The starting design was a 65-residue, three-helix minibinder modelled against the putative nuclease HARBI1 from Pogonophryne albipinna. Its second helix lay along a helical stretch of the target, its third covered a largely hydrophobic surface of strands and loops, and its first made little contact.

Target sequence: MGVHRTTVGEVVTAVSDALARLLDHFVTFPTDGQIAKVKQKFFLLGDMPNTIGVIDCTHVHIQAPRQREWEYVNRKGRHSINVQLVGDADLAITNCVVRWPGSVHDACIFRESRLFTEFQTNRPDGVILADSAYPLLPWVMTPFPTANTPSQMRYNNAHGRTRSMPNNTDLYCATQYRCPSQSPPL

Starting binder sequence: MTLEETFQAIKKLLDEEPTPEGAYEAADMLIEGIEENKDKGYSNAQFPMMAIRVMALVEIVLLNQ

Co-folded model of the target and the binder:
Amino acid sequence: MGVHRTTVGEVVTAVSDALARLLDHFVTFPTDGQIAKVKQKFFLLGDMPNTIGVIDCTHVHIQAPRQREWEYVNRKGRHSINVQLVGDADLAITNCVVRWPGSVHDACIFRESRLFTEFQTNRPDGVILADSAYPLLPWVMTPFPTANTPSQMRYNNAHGRTRSMPNNTDLYCATQYRCPSQSPPL
Amino acid sequence: MTLEETFQAIKKLLDEEPTPEGAYEAADMLIEGIEENKDKGYSNAQFPMMAIRVMALVEIVLLNQ
């Protein structure tokens, strides 16, 4: 009967391990040999040099949990988990954090992430583009809050163009789980 | 089954069996659904995003235990 006592814990561990392994198969950060091509593709997208990823958060809708329900209510009043994603110019997900309640702000998730800890210690060969809610760091580039000069305007324009392609089309398609070569039902 | 059909089946399973055993079946269905669809021209983000959404649903099921 000791097996029965640990059966739930064994199932929880097996599920968590299976999902983590599946996710690790798809979610890999570019290696040093891949970095130059990643930067080139981002530059072709939006004229932003030295870019190795774009970061943003997305909310995954969930049922109201029985515990700490208020923590999962986001700014729109819906229950969610707030998920941090890093994407590349080929719309691959290269890093993610999938554990924070929907009430948690993007910058908090970022500061608590392994990505933050690792890149603060071992600065990457390039920069991550983020919106203005993120901290400005040597490896995190954010737009100017107010672009007062022509060069600041050009920068904000390039930043916006480079960041919007990975976030706009195929991440939305991914959340719809539709094959792009097959017309989605409307 | 398409990826969307797979996700809807997983969501229905977790609604009907909000248990660790249901979560285990959901993970199996996810793995099978990805394997069945891997060569059908889905974008680089579609499989990991499906996995991420299933993880979020499973996390809440397990939290509610």

At the centre of the interface, binder Ile52 sat among target Leu23, Val83, Cys96 and Val98. Hydrogen bonds to target loops flanked this core, including those from binder Asp15 to target Gln63 and from binder Asn44 to the backbone of target Asp90. All structures and binding effects described here came from computational prediction, and none was measured. Each mutant was built on and compared with the current lead, initially the starting design.

The L3F mutation replaced a helix 1 leucine that only grazed target Tyr177. Computed binding went down. Phe3 made no persistent target contact, and binder Asn44 lost its hydrogen bond to target Asp90, so the ring may have disturbed this edge of the interface while adding nothing.

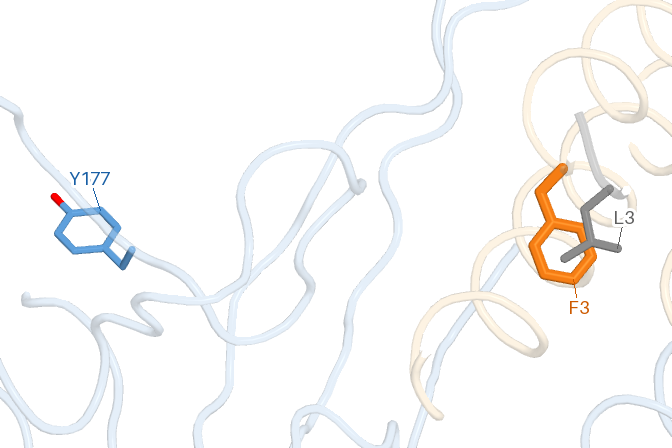
L3F near target Tyr177, with the old side chain in gray, the new one in orange and the target in blue. Here and below, any dashes link polar atoms that lie close in one sampled model; some don't hold up in repeat predictions, and the text doesn't count them.

In helix 2, L30W enlarged a leucine that rested against target Leu22. Predicted affinity decreased sharply. Trp30 merely brushed target Leu19 and Leu22, binder Asp15 and Asn44 lost their hydrogen bonds, and binder Ile52 parted from target Leu23. The indole was probably too bulky to fit between the helices.

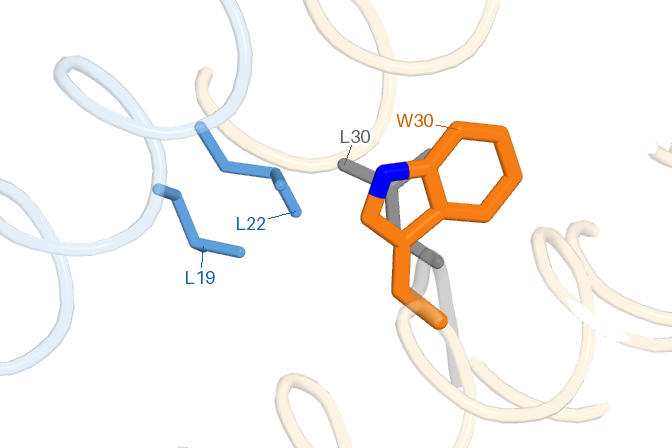
L30W beside target Leu19 and Leu22.

R53W altered a helix 3 arginine that contacted target Val60 and Tyr177 and hydrogen-bonded to the latter. This mutant showed a decrease in predicted affinity. Trp53 still touched target Val60 but exchanged Tyr177 for Gln176 and Cys179, suggesting that a rigid aromatic suited this site less than a flexible, charged chain.

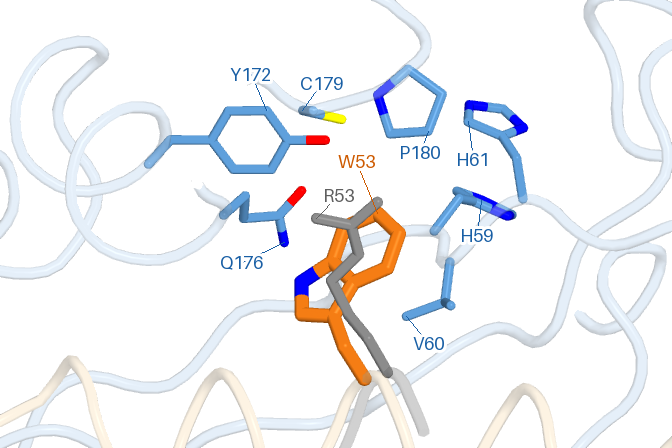
R53W with nearby target residues, including Val60, Gln176 and Cys179.

The double mutant I34F+I52L changed Ile34 in helix 2, which lay against target Leu22 and Phe26, and the central Ile52 in helix 3. Computed binding went down steeply, and the binder could not be placed reliably. Both mutations preserved hydrophobicity, pointing to a problem of shape, although neither could be singled out.

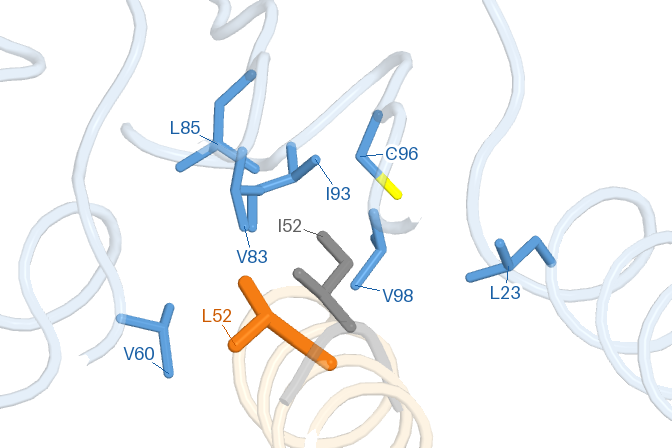
The I52L site of I34F+I52L, with target residues including Leu23, Val83, Cys96 and Val98.

F7V+I52Y shrank Phe7, a helix 1 residue without stable target contact, and put tyrosine in the hydrophobic site held by Ile52. A large decrease in predicted affinity followed, with no dependable binding geometry. Tyrosine may have overfilled the site, or valine may have loosened the binder's own packing.

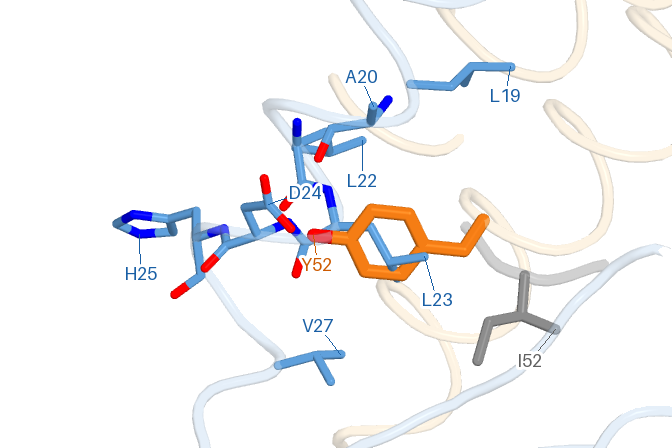
I52Y laid onto the earlier design's pose, with target residues including Leu19, Leu22, Leu23 and Val27.

R53K kept the positive charge of the arginine that engaged target Val60 and Tyr177. Computed binding was essentially unchanged, and the mutation was not kept. Lys53 retained only the contact with target Val60. The hydrogen bond to Tyr177 thus appeared dispensable, and the earlier tryptophan penalty more likely reflected bulk or lost charge.

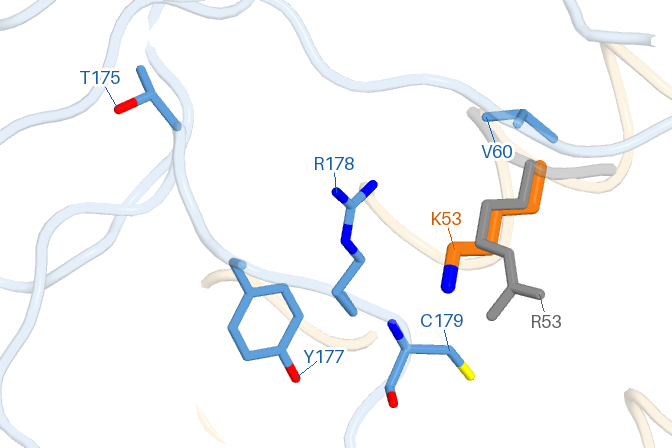
R53K with target residues including Val60 and Tyr177.

M49I replaced a helix 3 methionine that reached target Leu85 and Ile93 and hydrogen-bonded through its backbone to target Tyr177. Predicted affinity decreased markedly. Of those partners, Ile49 kept only Ile93. The binder also shifted, drawing its Pro20 away from target Val8 and Val12. A shorter, β-branched side chain probably could not reproduce methionine's reach.

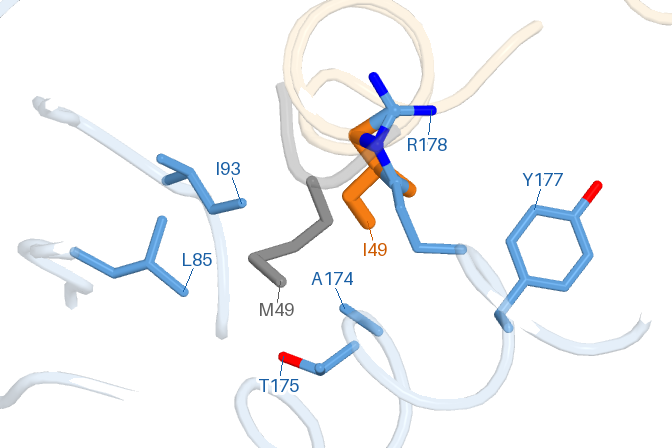
M49I among target residues including Leu85, Ile93 and Tyr177.

A23L+I60Q combined mutations in helices 2 and 3. Binder Ala23 had scarcely reached target Val15, whereas Ile60 had contacted target Ile62, Pro65, Tyr72 and Ile81. Computed binding went up, and this mutant became the current lead. In a shifted pose, binder Leu23 met target Val11 and Val12, while Gln60 lay against target Gln63 and hydrogen-bonded to its backbone. Binder Val58 gained target Val12 and Val15, although Asp15 lost its hydrogen bond. Fuller hydrophobic packing and the new polar link may both have helped, but their contributions were not separated.

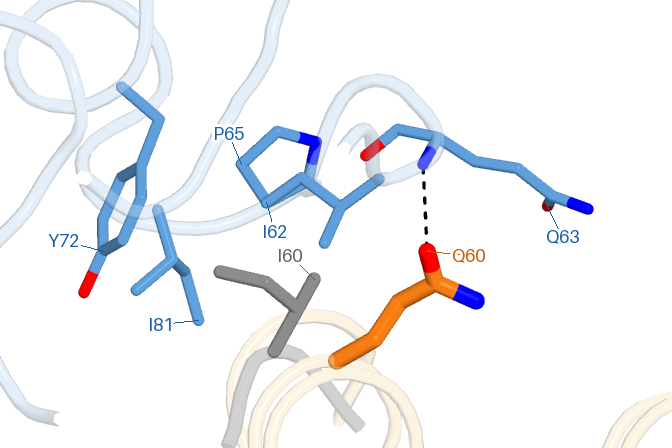
The I60Q site of A23L+I60Q, with target Ile62, Gln63, Pro65, Tyr72 and Ile81.

Q60L then exchanged the glutamine bonded to target Gln63 for a nonpolar residue. Predicted affinity decreased, so glutamine stayed. Leu60 touched target Ile62, Gln63 and Pro65 but could form no side-chain hydrogen bond, and a bond from the backbone of binder Leu62 to target Gln67 also disappeared. This loop seemed to favor polar anchoring over extra hydrophobic contact.

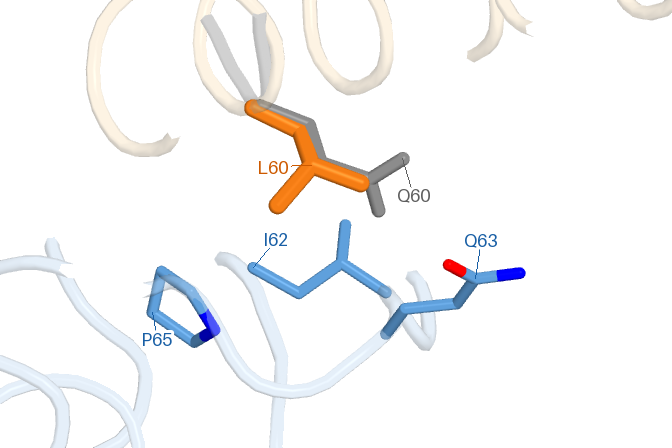
Q60L beside target Ile62, Gln63 and Pro65.

Near the end of helix 3, L62A trimmed the leucine that contacted target Val12 and bonded through its backbone to target Gln67. Predicted affinity increased, and the mutation was carried forward. Ala62 preserved both interactions, while binder Ala56 gained contact with target Val60, and binder Gln60 with target Ile62. The smaller side chain may have let the helix settle closer.

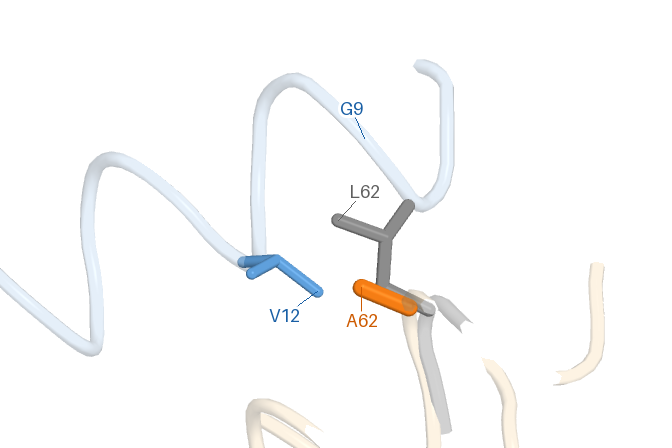
L62A with target Gly9 and Val12.

A27Y placed an aromatic ring in helix 2, where alanine made only glancing contact with target Val15 in the current lead. Computed binding went up, making this mutant the new lead. Tyr27 lay across target Ala18 and Leu19, and binder Ile31 reached target Leu22. The ring probably filled spare room between the helices, outweighing the contacts lost between binder Met49 and target Ile93 and between binder Val58 and target Val15.

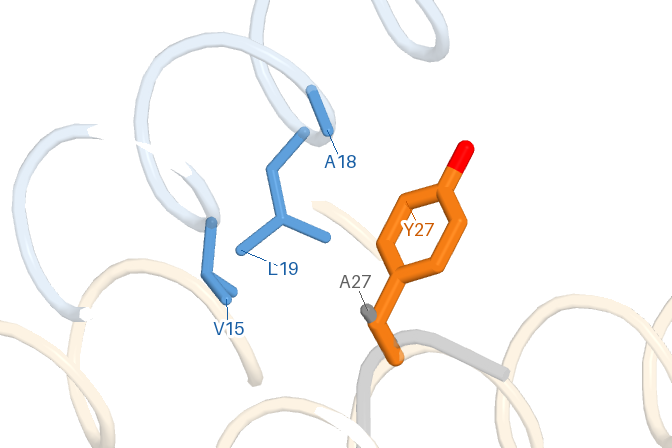
A27Y with target Val15, Ala18 and Leu19.

E59Y replaced a helix 3 glutamate that lightly touched target Tyr72 and Ile81. Predicted affinity held about level, and the current lead was retained. Tyr59 contacted target Ile81, Val98 and Arg99 and hydrogen-bonded to the Val98 backbone. These added contacts did not explain the lack of benefit.

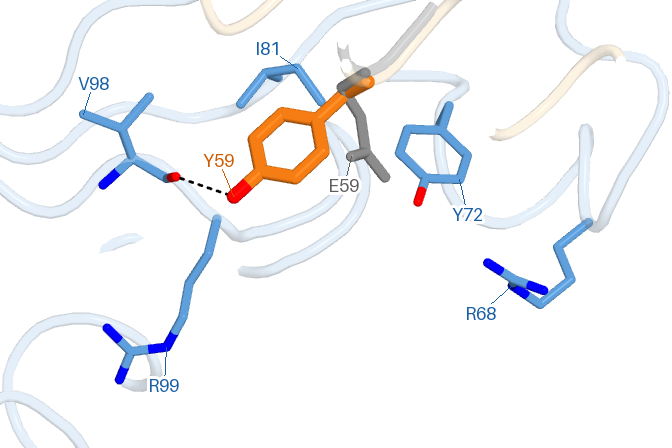
E59Y among target Arg68, Tyr72, Ile81, Val98 and Arg99.

I52L, now made alone, altered the isoleucine nestled against target Leu23, Val83 and Val98. With this mutation computed binding went down. Leu52 had the same partners, so the cause was presumably a finer difference in fit arising from the branch position. The loss was smaller than for I34F+I52L, although the backgrounds differed.

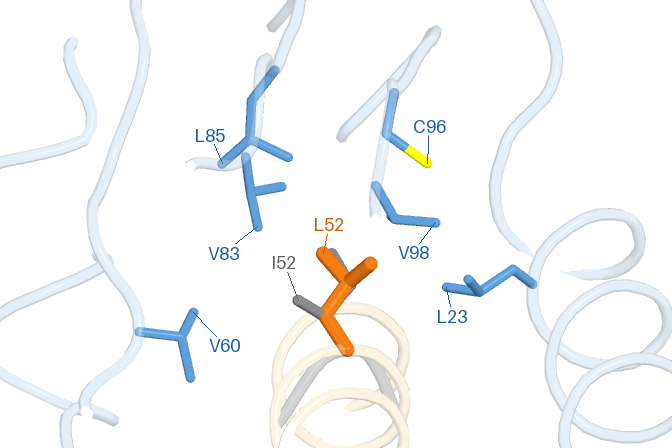
I52L with target residues including Leu23, Val83 and Val98.

A45M+F47Y modified the start of helix 3, where Ala45 touched target Ile93 and Leu171 and Phe47 leaned on target Phe26. There was no appreciable change in computed binding, and neither mutation was adopted. The earlier contacts persisted, and Met45 added packing and a backbone-to-backbone hydrogen bond with target Leu91. Both sites may have been tolerant, though opposing effects could have cancelled.

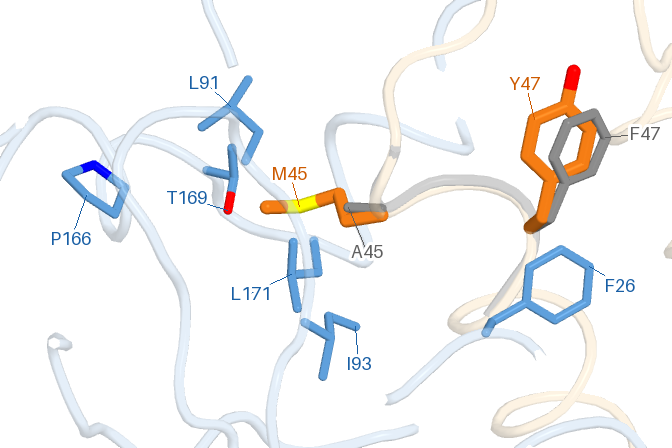
A45M+F47Y with target residues including Phe26, Leu91, Ile93 and Leu171.

G41E introduced a charge in the loop before helix 3, at a glycine with no lasting target contact. Predicted affinity stayed much the same, and glycine was kept. Glu41 did not engage the target either, which probably accounted for the result, although binder Met49 regained target Leu85 and Ile93.

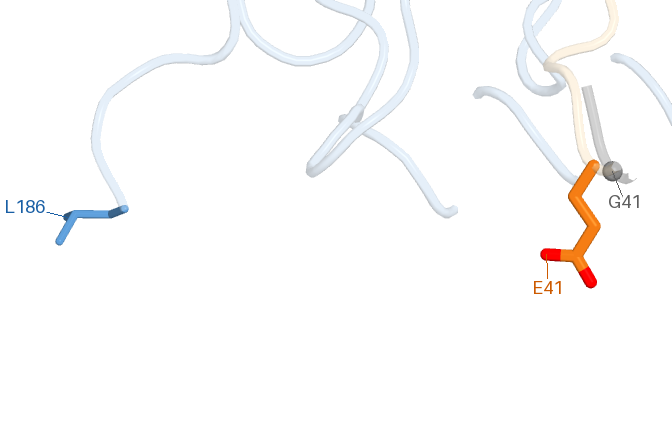
G41E shown with target Leu186.

F7Y added a hydroxyl to the helix 1 phenylalanine, which still lacked a consistent target partner. Computed binding hardly moved, leaving the current lead in place. Tyr7 likewise stayed out of the interface, though binder Met49 picked up target Ala174. Keeping the ring presumably preserved the binder's own packing.

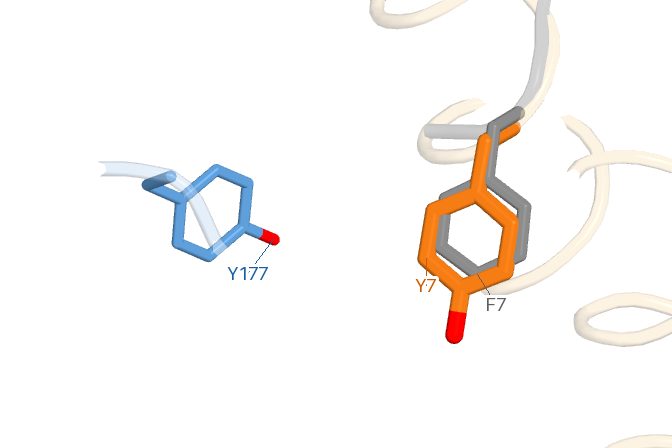
F7Y shown with target Tyr177.

In helix 3, V54M+E59F changed a valine that contacted target Leu19 and the glutamate that skimmed target Tyr72 and Ile81. Predicted affinity was similar to that of the current lead, and the pair was not carried forward. Met54 remained on target Leu19, and Phe59 reached target Ile81, Val98 and Arg99. Binder Tyr27 gained target Val15, while binder Leu30 lost target Leu22. As with E59Y, aromatic contact on this patch seemed to add little.

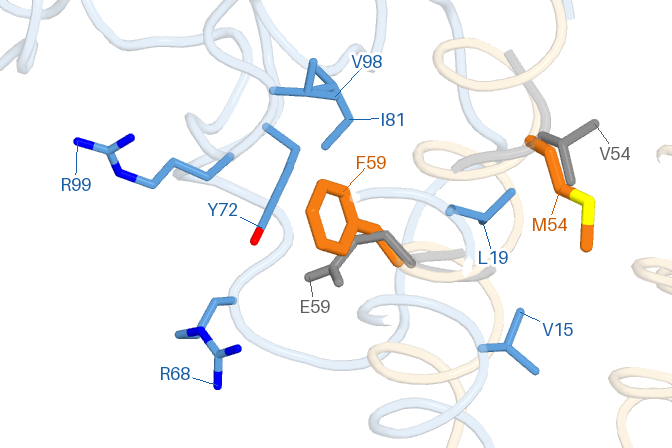
V54M+E59F with target residues including Leu19, Ile81, Val98 and Arg99.

The best design overall was A23L+A27Y+I60Q+L62A. Its predicted affinity was greatly increased over that of the starting design, and its interface was modelled with confidence.

Final binder sequence: MTLEETFQAIKKLLDEEPTPEGLYEAYDMLIEGIEENKDKGYSNAQFPMMAIRVMALVEQVALNQ

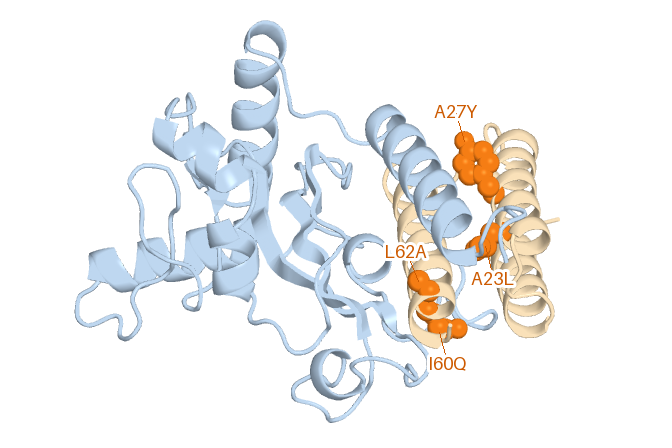
The final complex, with the target in pale blue, the binder in pale orange and the side chains of A23L+A27Y+I60Q+L62A as orange spheres.

Taken together, the predictions favored a closely fitted hydrophobic face with polar anchoring at one end. On binder helix 2, Pro20, Leu23, Tyr24, Tyr27, Leu30, Ile31 and Ile34 covered the target from Thr7 to Phe26, with room for an aromatic at position 27 but a preference for leucine over tryptophan at 30. On helix 3, isoleucine was preferred at position 52, against target Leu23, Val83 and Val98, with binder Pro48 and Met55 extending the nonpolar surface. Methionine was preferred to isoleucine at 49 in the starting pose, though it had no persistent contact in the final one. The end of this helix was best served by a hydrogen-bonding glutamine at 60 and a small residue at 62, alongside backbone hydrogen bonds with target Arg66 and Gln67.

Binder position 53 accepted either arginine or lysine, and the larger side chains tried at 7, 41, 45, 47, 54 and 59 brought no clear computed gain. The predictions argued against phenylalanine at 3, tryptophan at 30 or 53, isoleucine at 49, and leucine at 52 or 60, and less certainly against I34F, F7V and I52Y, which were tested only in double mutants.